# Shaping an antibody Fv against a SpoVT-AbrB domain protein

Our target is a SpoVT-AbrB domain-containing protein from Erythrobacteraceae.

Target sequence: MANHTITASSITVHGRGSLILPFKLRLENGDQIDISARPIFFEVDGVPIREQLLPDPADPLGLILTLERTQIITLGTAPCAFVFVDERRSQEDIYEVLWAGTINRSGYVGTPDEVAG

Starting Fv, numbered sequentially along its heavy (H:) and light (L:) chains: VH: EVQLQESGPSLVKPSQTLSLTCSVTGDSITNIISSWIRKFPGNKLEYMGYILYEDFTYYHPSLKSRISITRDTSKNQHYLQLSSVTTEDTATYYCANNFNRYWGEGTLVTVSA VL: DIVLTQSPATLSVTPGDSVSLSCRASQSLGFNLHWYQQKSHESPRLLIKYADIRQSGIPSRFSGSGSGTDFTLSINSVETEDFGMYFCQQSFKAPRTFGGGTKLEIK

The predicted pose of the binder on its target:
């Protein structure tokens, strides 16, 4: 039972527990780009979520996004826009949006949703 | 360098549809939030709405019945249409990207008979 | 809609003065409050995001503080290039709203 679902354009969180997402970037040919030292942030419109991605101990070329329970509970069932942004200064005052989409918490029918945190 | 530029008519008659284009250079609009903001006489700013994908748009509730924001990623442009305009829609219109990090120069649109 | 109230409406100062601009929200925003500068005949420029994160290229004399409902933009030692309008904007809850602005002008 996955605690989240990801598509090309969306993240759906199931329940109220923390969310841990490996983040990788690849060239068209499939080669992984080393982003481990890049200052990549996850930001959500309409809720108080802004998190820097941290090194992934399982992937020396990648990063991990961690959202804590207290952040996850700020999400509702209606989708909010998110961005992953590289705030690296390749030019003055320019940053690069790597991926954008929508994030929401899934609706729940049946037993009450109790976060196992 | 990311640059945005608004284009369209500077004068529109009441009851017509206002149509504006935002042309973007220096970055692709495919994976970003593209938005429209307007500034009324008297320095009041209003966030009109945005488009993320063709099937995901957000509109200010007061404009919802008359606004459309669309995009053409092959031309790297996004568009504003505001129908049934009145003199109260007279404002400087700005396009913006990436949570309002990059702004166009703005274009004054006057609605008068 | 979340109402942002900026005060004062106009602030007249001499270059070299230090000033504080206030933005008060009708409900808590956490830290989801942003500050923009707009000089005459220019587009708005993002100065501070998330209450206190100064954007790249913004002089260190600008700083932001506050959380919840009370937010402050501070300018230490105003320079002549700083005169213009300052707006706060919230992204905590739709619709995104702006404050009415504070005009910073030369005394």
């Amino acid at each position: 039972m996955a605690n989240h679902t990801i598509t090309a354009s969306s993240i759906t969180v199931h329940g109220r527990g923390s969310l841990i997402l490996p983040f990788k970037l690849r060239l068209e040919n499939g080669d992984q780009i080393d982003i481990s030292a890049r200052p990549i942030f996850f930001e959500v419109d309409g809720v108080p979520i802004r998190e820097q991605l941290l090194p992934d101990p399982a992937d020396p070329l990648g990063l991990i996004l961690t959202l804590e329970r207290t952040q996850i509970i700020t999400l509702g069932t209606a989708p909010c826009a998110f961005v992953f942004v590289d705030e690296r200064r390749s030019q003055e005052d320019i940053y690069e949006v790597l991926w954008a989409g929508t994030i929401n918490r899934s609706g729940y029918v049946g037993t009450p949703d109790e976060v196992a945190g | 360098e990311v640059q945005l530029q608004e284009s369209g008519p500077s004068l529109v008659k009441p009851s017509q549809t206002l149509s504006l284009t935002c042309s973007v250079t220096g970055d692709s609009i495919t994976n970003i939030i593209s938005s429209w903001i307007r500034k009324f006489p008297g320095n009041k700013l209003e966030y009109m709405g945005y488009i993320l994908y063709e099937d995901f748009t957000y509109y200010h509730p007061s404009l919802k019945s008359r606004i459309s924001i669309t995009r053409d990623t092959s031309k790297n442009q996004h568009y504003l249409q505001l129908s049934s305009v009145t003199t109260e829609d007279t404002a400087t219109y700005y396009c913006a990207n990436n949570f309002n990090r990059y702004w166009g120069e703005g274009t004054l649109v006057t609605v008068s008979a | 809609d979340i109402v942002l109230t900026q005060s004062p409406a106009t602030l007249s100062v001499t270059p070299g003065d230090s000033v504080s601009l206030s933005c008060r929200a009708s409900q808590s925003l956490g830290f989801n409050l942003h500050w923009y500068q707009q000089k005459s005949h220019e587009s708005p420029r993002l100065l501070i995001k998330y209450a206190d994160i100064r954007q790249s290229g913004i002089p260190s004399r600008f700083s932001g503080s506050g959380s919840g409902t009370d937010f402050t933009l501070s300018i230490n030692s105003v320079e002549t290039e700083d005169f213009g309008m300052y707006f706060c904007q919230q992204s905590f809850k739709a619709p995104r709203t702006f404050g009415g602005g504070t005009k910073l002008e030369i005394k």

The structures here are computed, so every effect on binding is a prediction rather than a measurement.

## The CDR3 loops and their neighbors

We begin with H:R101→G in CDR-H3, plus L:A94→F and L:R96→K in CDR-L3. If these go ahead, the starting design, our incumbent, is predicted to remain the better binder. Neither can be placed reliably on the target, so contacts cannot tell us why.

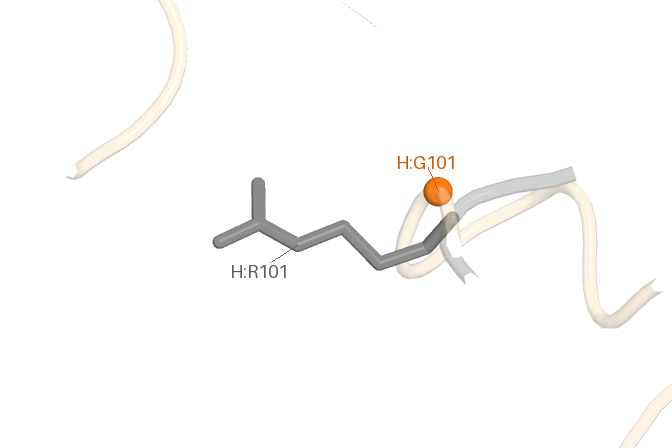
H:R101→G, with the old binder laid onto the new pose and no target residue near enough to draw; close-ups show old side chains in gray, new ones in orange and target residues in blue. The close-ups each come from a single predicted structure, whose polar contacts are dashed; the text follows the consensus of the predictions, so the two can differ.

H:F99→L, applied alone, yields a looser predicted binder. CDR-H3 trades an aromatic ring for a smaller branched group, but the placement is still too uncertain to interpret.

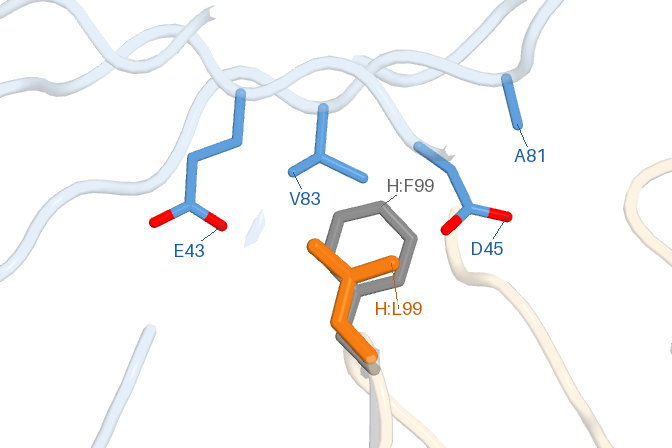
H:F99→L beside target E43, D45, A81 and V83.

Now set H:N31→L, H:F99→L and L:S56→L against the incumbent, and modeled binding is inferior. Leucines in CDR-H1, CDR-H3 and CDR-L2 leave the docking unresolved.

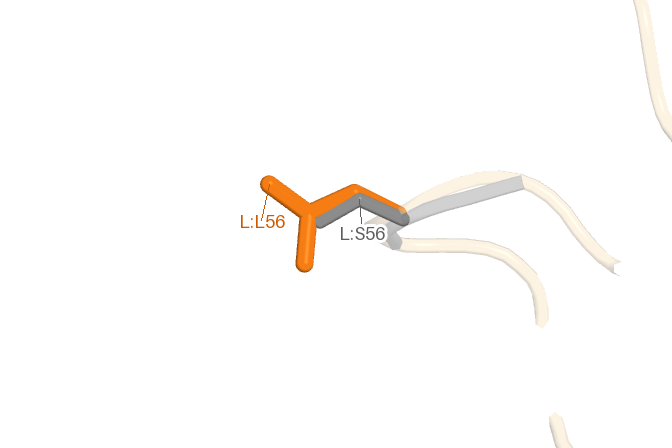
L:S56→L, with the old binder laid onto the new pose and no target residue near enough to draw.

If we take H:N31→S in CDR-H1 with L:S91→H and L:F92→I in CDR-L3, the incumbent is expected to stay ahead. Again, we have no dependable contacts to read.

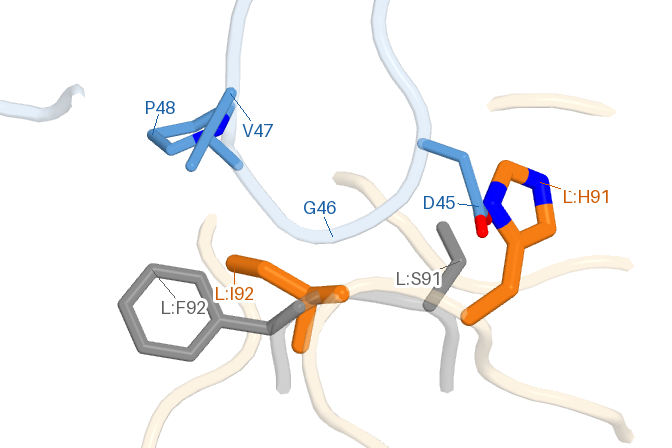
L:F92→I and L:S91→H near target D45, G46, V47 and P48.

H:I29→L, L:K93→G and L:R96→K together yield a tighter predicted binder, and a well-defined pose appears. In CDR-H1, H:L29 rests against target E96. In CDR-L3, L:K96 pairs its positive charge with target D45, while L:G93 makes no lasting contact. That lysine was also in our first candidate, so credit belongs to the combination. All three carry forward into the new incumbent.

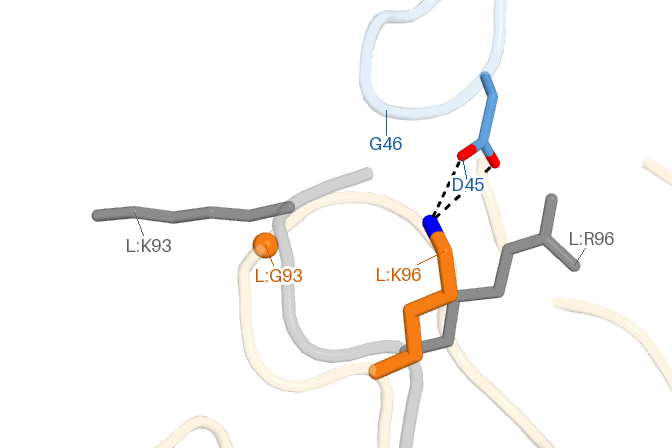
L:R96→K and L:K93→G near target D45 and G46.

## The CDR2 loops and the target's D45–P48 loop

Set H:F56→G, H:R101→G and L:Q55→M against this incumbent, and predicted binding is far inferior, with no reliable pose. In CDR-H2, H:F56 had covered target P79 and T102, while H:R101 formed a salt bridge with target D93 and lay along Y95. L:Q55 had no stable partner, so the two side chains stripped to glycine are the likelier cause.

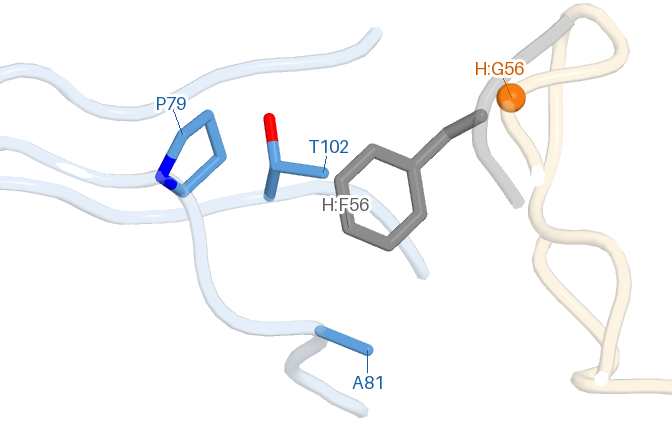
H:F56→G laid onto the earlier pose, near target P79, A81 and T102.

If H:L29→H, L:S56→F and L:S91→G go ahead, the incumbent is predicted to be roughly matched. The histidine still meets target E96. L:F56 gives up a hydrogen bond to the target S90 backbone and leans on E92 and D93, while L:G91 loses the backbone hydrogen bond to target G46. Elsewhere, L:Y50 gains a hydrogen bond to target E43, but H:I33 leaves target V83. Gains and losses may cancel, and we keep the incumbent.

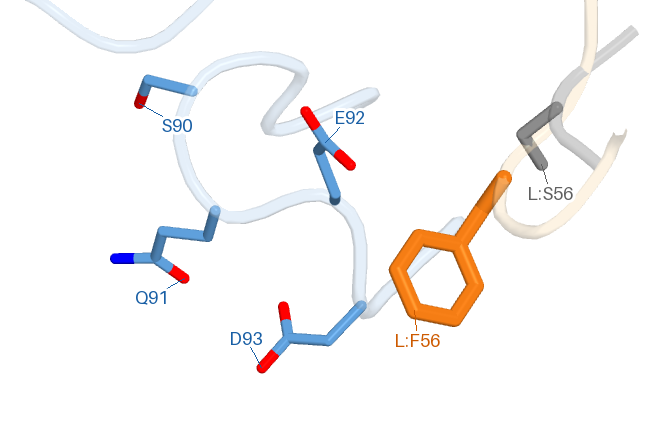
L:S56→F beside target S90, Q91, E92 and D93.

L:F31→S, applied alone in CDR-L1, yields a much looser predicted binder whose placement becomes uncertain. The phenylalanine had sat against target P48. Aromatic faces stack well on proline rings, and a small polar serine probably cannot replace that surface.

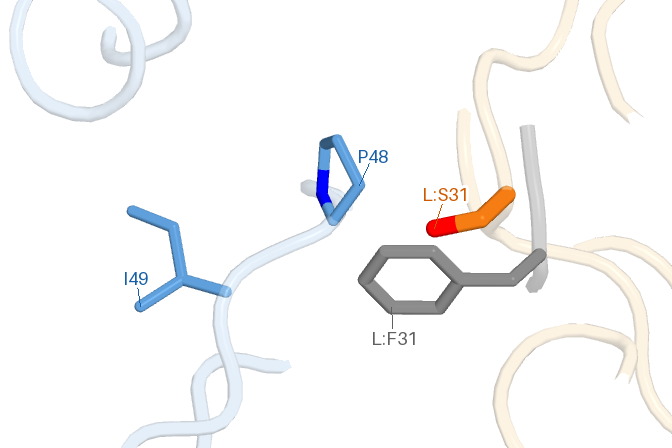
L:F31→S beside target P48 and I49.

The candidate with H:Y50→T, H:F56→P and L:S56→T meets the incumbent, and its computed binding is far inferior. The pose becomes unreliable. H:Y50 had hydrogen-bonded to target D45 and touched A81, H:F56 had covered target P79 and T102, and L:S56 had held target S90. Losing both CDR-H2 rings is a plausible cause, though we cannot separate the mutations.

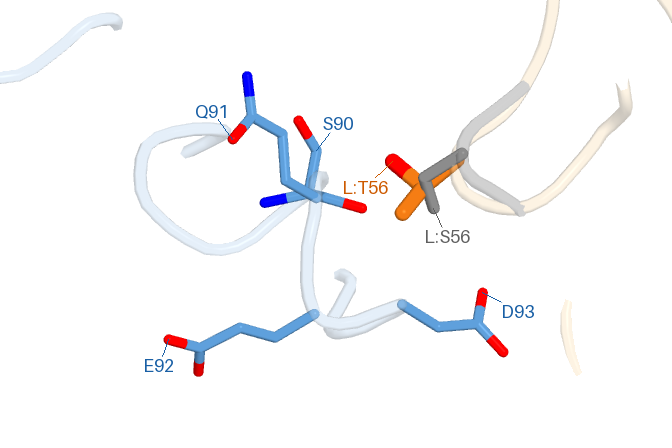
L:S56→T laid onto the earlier pose, near target S90 through D93.

If L:F92→L goes ahead, the incumbent is predicted to be outperformed by a wide margin. The phenylalanine only grazed target G46, whereas leucine settles against V47, and H:N98 gains contact with target V97. A flexible aliphatic group seems to fit that valine better than a flat ring. Isoleucine here was part of a losing candidate, but in a different background. We carry L:L92 forward.

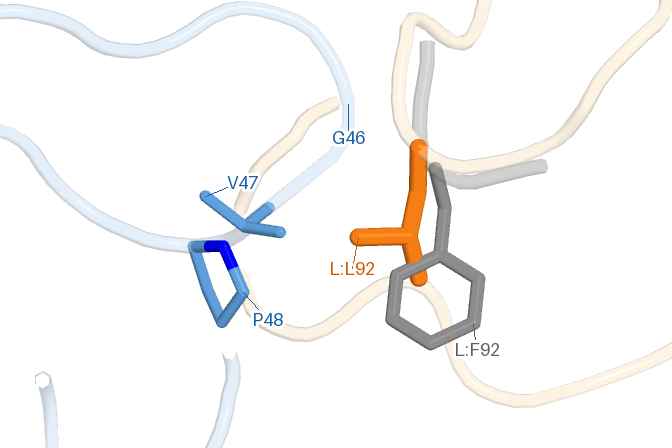
L:F92→L beside target G46, V47 and P48.

## The heavy chain along the target's strands

H:L29→I, H:I33→L and H:R101→G, applied together, yield a far looser predicted binder that cannot be placed with confidence. H:L29 had touched target E96 and made a backbone hydrogen bond with V97, H:I33 had met target V83, and H:R101 lay along target Y95. Shifting a side-chain branch may spoil a close fit, but the lost arginine could equally be responsible.

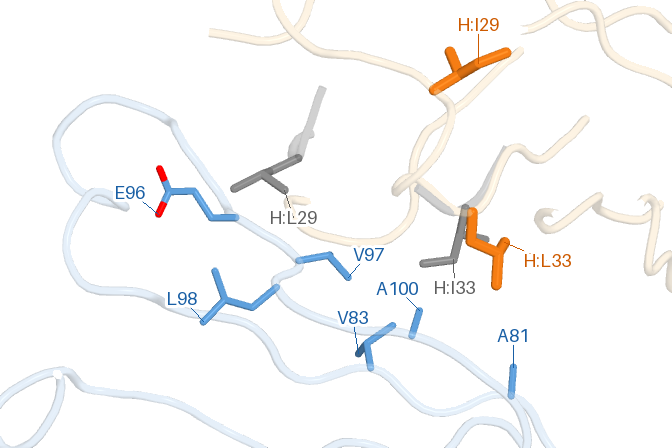
H:I33→L and H:L29→I laid onto the earlier pose, near target V83, E96 and V97.

Set H:Y50→F against the incumbent, and modeled binding is far inferior. Notice that only a hydroxyl is removed. The ring still touches target A81, but its hydrogen bond and packing with D45 disappear, as do the contacts of H:L29 with target E96 and H:N98 with target V97. That hydroxyl appears to anchor much more than its own corner.

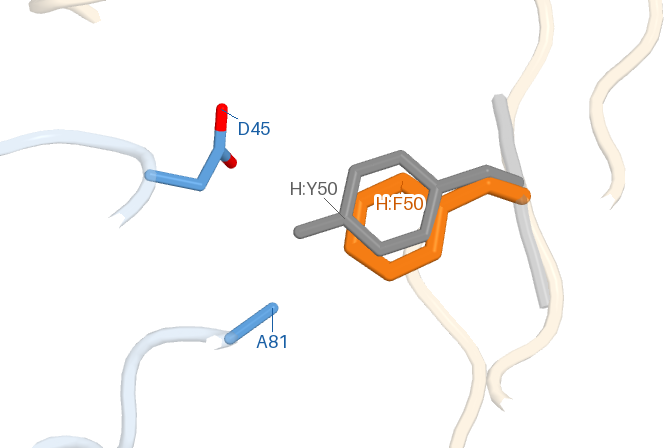
H:Y50→F beside target D45 and A81.

If we make H:Y53→N, H:F56→G and H:R101→G, the incumbent is expected to remain much the better binder. No trustworthy pose survives. H:Y53 had rested on target A100 and hydrogen-bonded to its backbone, and the glycines again remove the side chains facing target P79, T102 and Y95. Blame cannot be narrowed to one mutation.

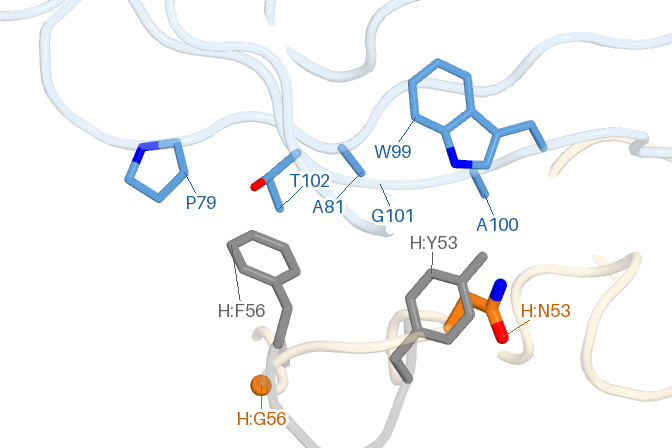
H:Y53→N and H:F56→G laid onto the earlier pose, near target P79, A100 and T102.

H:Y53→D, with L:L29→V and L:G30→D in CDR-L1, yields a tighter predicted binder. H:D53 gives up the hold on target A100, so the tyrosine is dispensable in this combination. L:D30 reaches target P48, which glycine did not, while light position 29 stays out of contact. H:F56 adds target C80, and H:N98 leaves target V97. The new packing may outweigh the losses, though no mutation is isolated. All three join the incumbent.

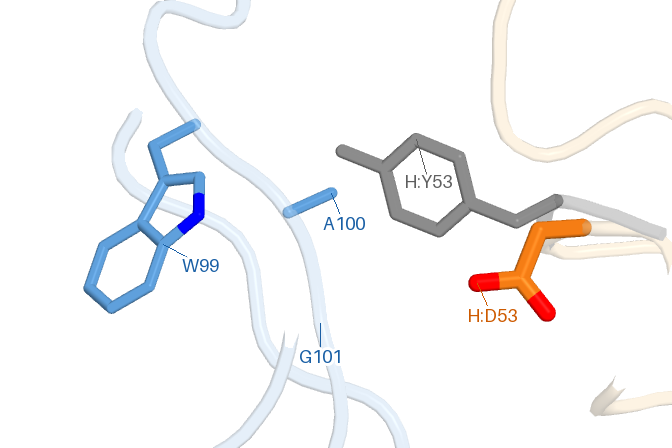
H:Y53→D near target W99, A100 and G101.

## The acidic patches and their surroundings

We compare H:R101→I, L:K49→Q and L:Y50→F with the incumbent, and predicted binding is inferior. H:I101 keeps target Y95 but cannot form the salt bridge to D93. The framework residue L:K49 had paired with target E43 and E87, despite R50's positive charge nearby, whereas glutamine only brushes E43 and R89. L:F50 still lies against target E43 and R50, but H:Y102 and L:S56 lose backbone hydrogen bonds to target D93 and S90. Removing positive charge opposite acidic residues is the likely cost.

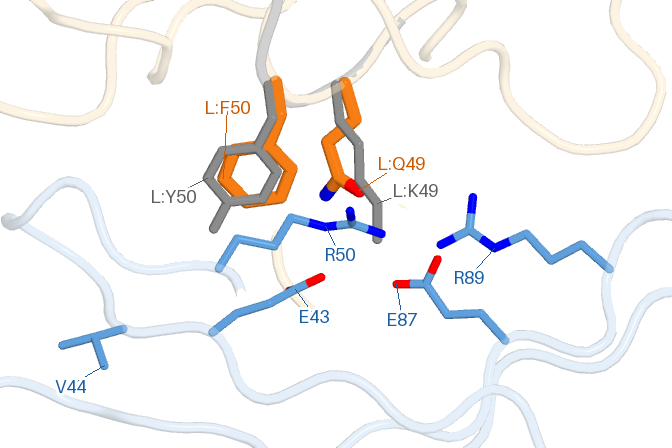
L:Y50→F and L:K49→Q near target E43, R50, E87 and R89.

If H:Y50→H goes ahead, the incumbent is predicted to stay the better binder. Histidine loses tyrosine's hydrogen bond and scarcely reaches target D45, while H:F56 takes over contact with target A81. The ring is polar, but apparently too short.

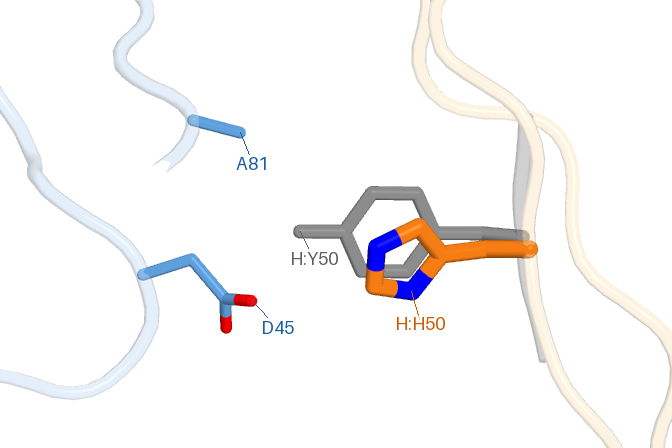
H:Y50→H beside target D45 and A81.

H:Y50→N, H:R101→T and L:S56→T together yield a much looser predicted binder. H:N50 holds neither target D45 nor A81. H:T101 keeps target Y95 but loses the D93 salt bridge, and L:T56 lets go of target S90 and Y95. H:E1 also comes near target D93, placing like charges together. The asparagine fits our inference that heavy position 50 needs reach as well as polarity, though all three mutations may contribute.

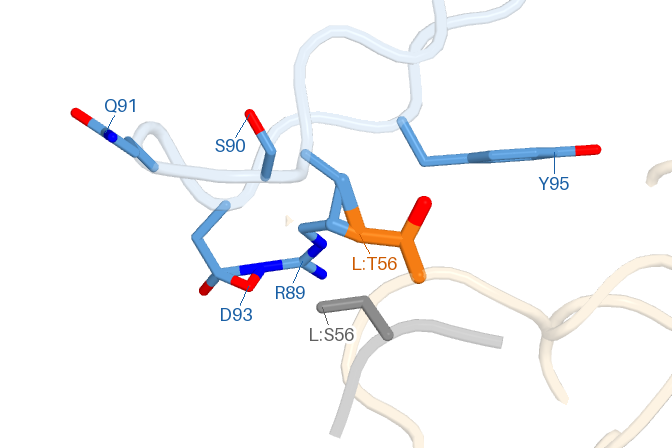
L:S56→T near target R89, S90, Q91, D93 and Y95.

Set H:I32→L in CDR-H1 against the incumbent, and computed binding is essentially indistinguishable. Leucine loses isoleucine's contact with target V97. H:L52 gains target A81, while H:F56 leaves target C80 and H:F99 leaves target V83. The contacts do not readily explain the tie, and we keep isoleucine.

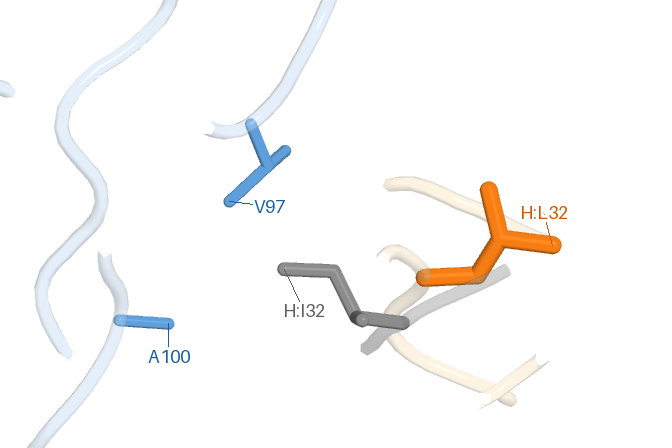
H:I32→L near target V97 and A100.

## What this target wants

Our best design carries H:I29→L, H:Y53→D, L:L29→V, L:G30→D, L:F92→L, L:K93→G and L:R96→K. It has a confidently modeled interface and is predicted to bind far better than the start.

Its sequence: VH: EVQLQESGPSLVKPSQTLSLTCSVTGDSLTNIISSWIRKFPGNKLEYMGYILDEDFTYYHPSLKSRISITRDTSKNQHYLQLSSVTTEDTATYYCANNFNRYWGEGTLVTVSA VL: DIVLTQSPATLSVTPGDSVSLSCRASQSVDFNLHWYQQKSHESPRLLIKYADIRQSGIPSRFSGSGSGTDFTLSINSVETEDFGMYFCQQSLGAPKTFGGGTKLEIK

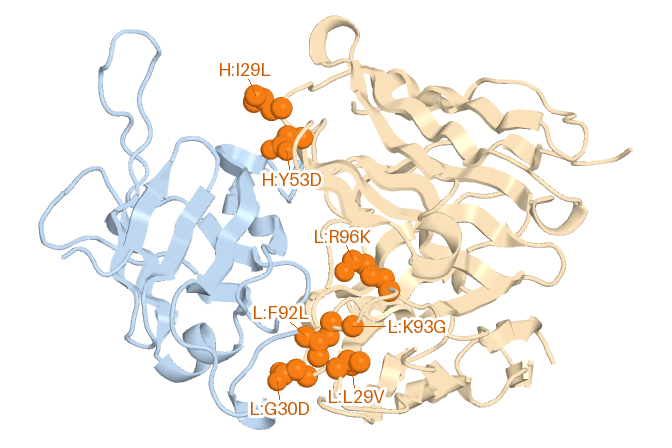
The whole final complex, with the target pale blue, the binder pale orange and side chains that differ from the start as orange spheres.

The predictions favor a binder organized around target D45, with a tyrosine hydroxyl from H:Y50 and a lysine from L:K96. Along the adjoining loop, they favor leucine at L:92 against target V47 and an aromatic at L:31 against target P48 and I49. Single mutations support H:Y50, L:L92 and L:F31 most directly.

Evidence from combined mutations also favors positive charges at L:49, facing target E43 and E87, and at H:101, facing target D93. It supports a ring at H:56 over target P79, C80 and T102. Backbone hydrogen bonds and hydrophobic contacts around target V83 and Y95–V97 complete the modeled interface, with some room for variation at H:29, H:32 and H:53.

On these predictions, avoid shortening H:Y50 or removing its hydroxyl, replacing L:F31 with a small polar residue, stripping H:F56 and H:R101 to glycine, or neutralizing the charges that face the target's acidic patches.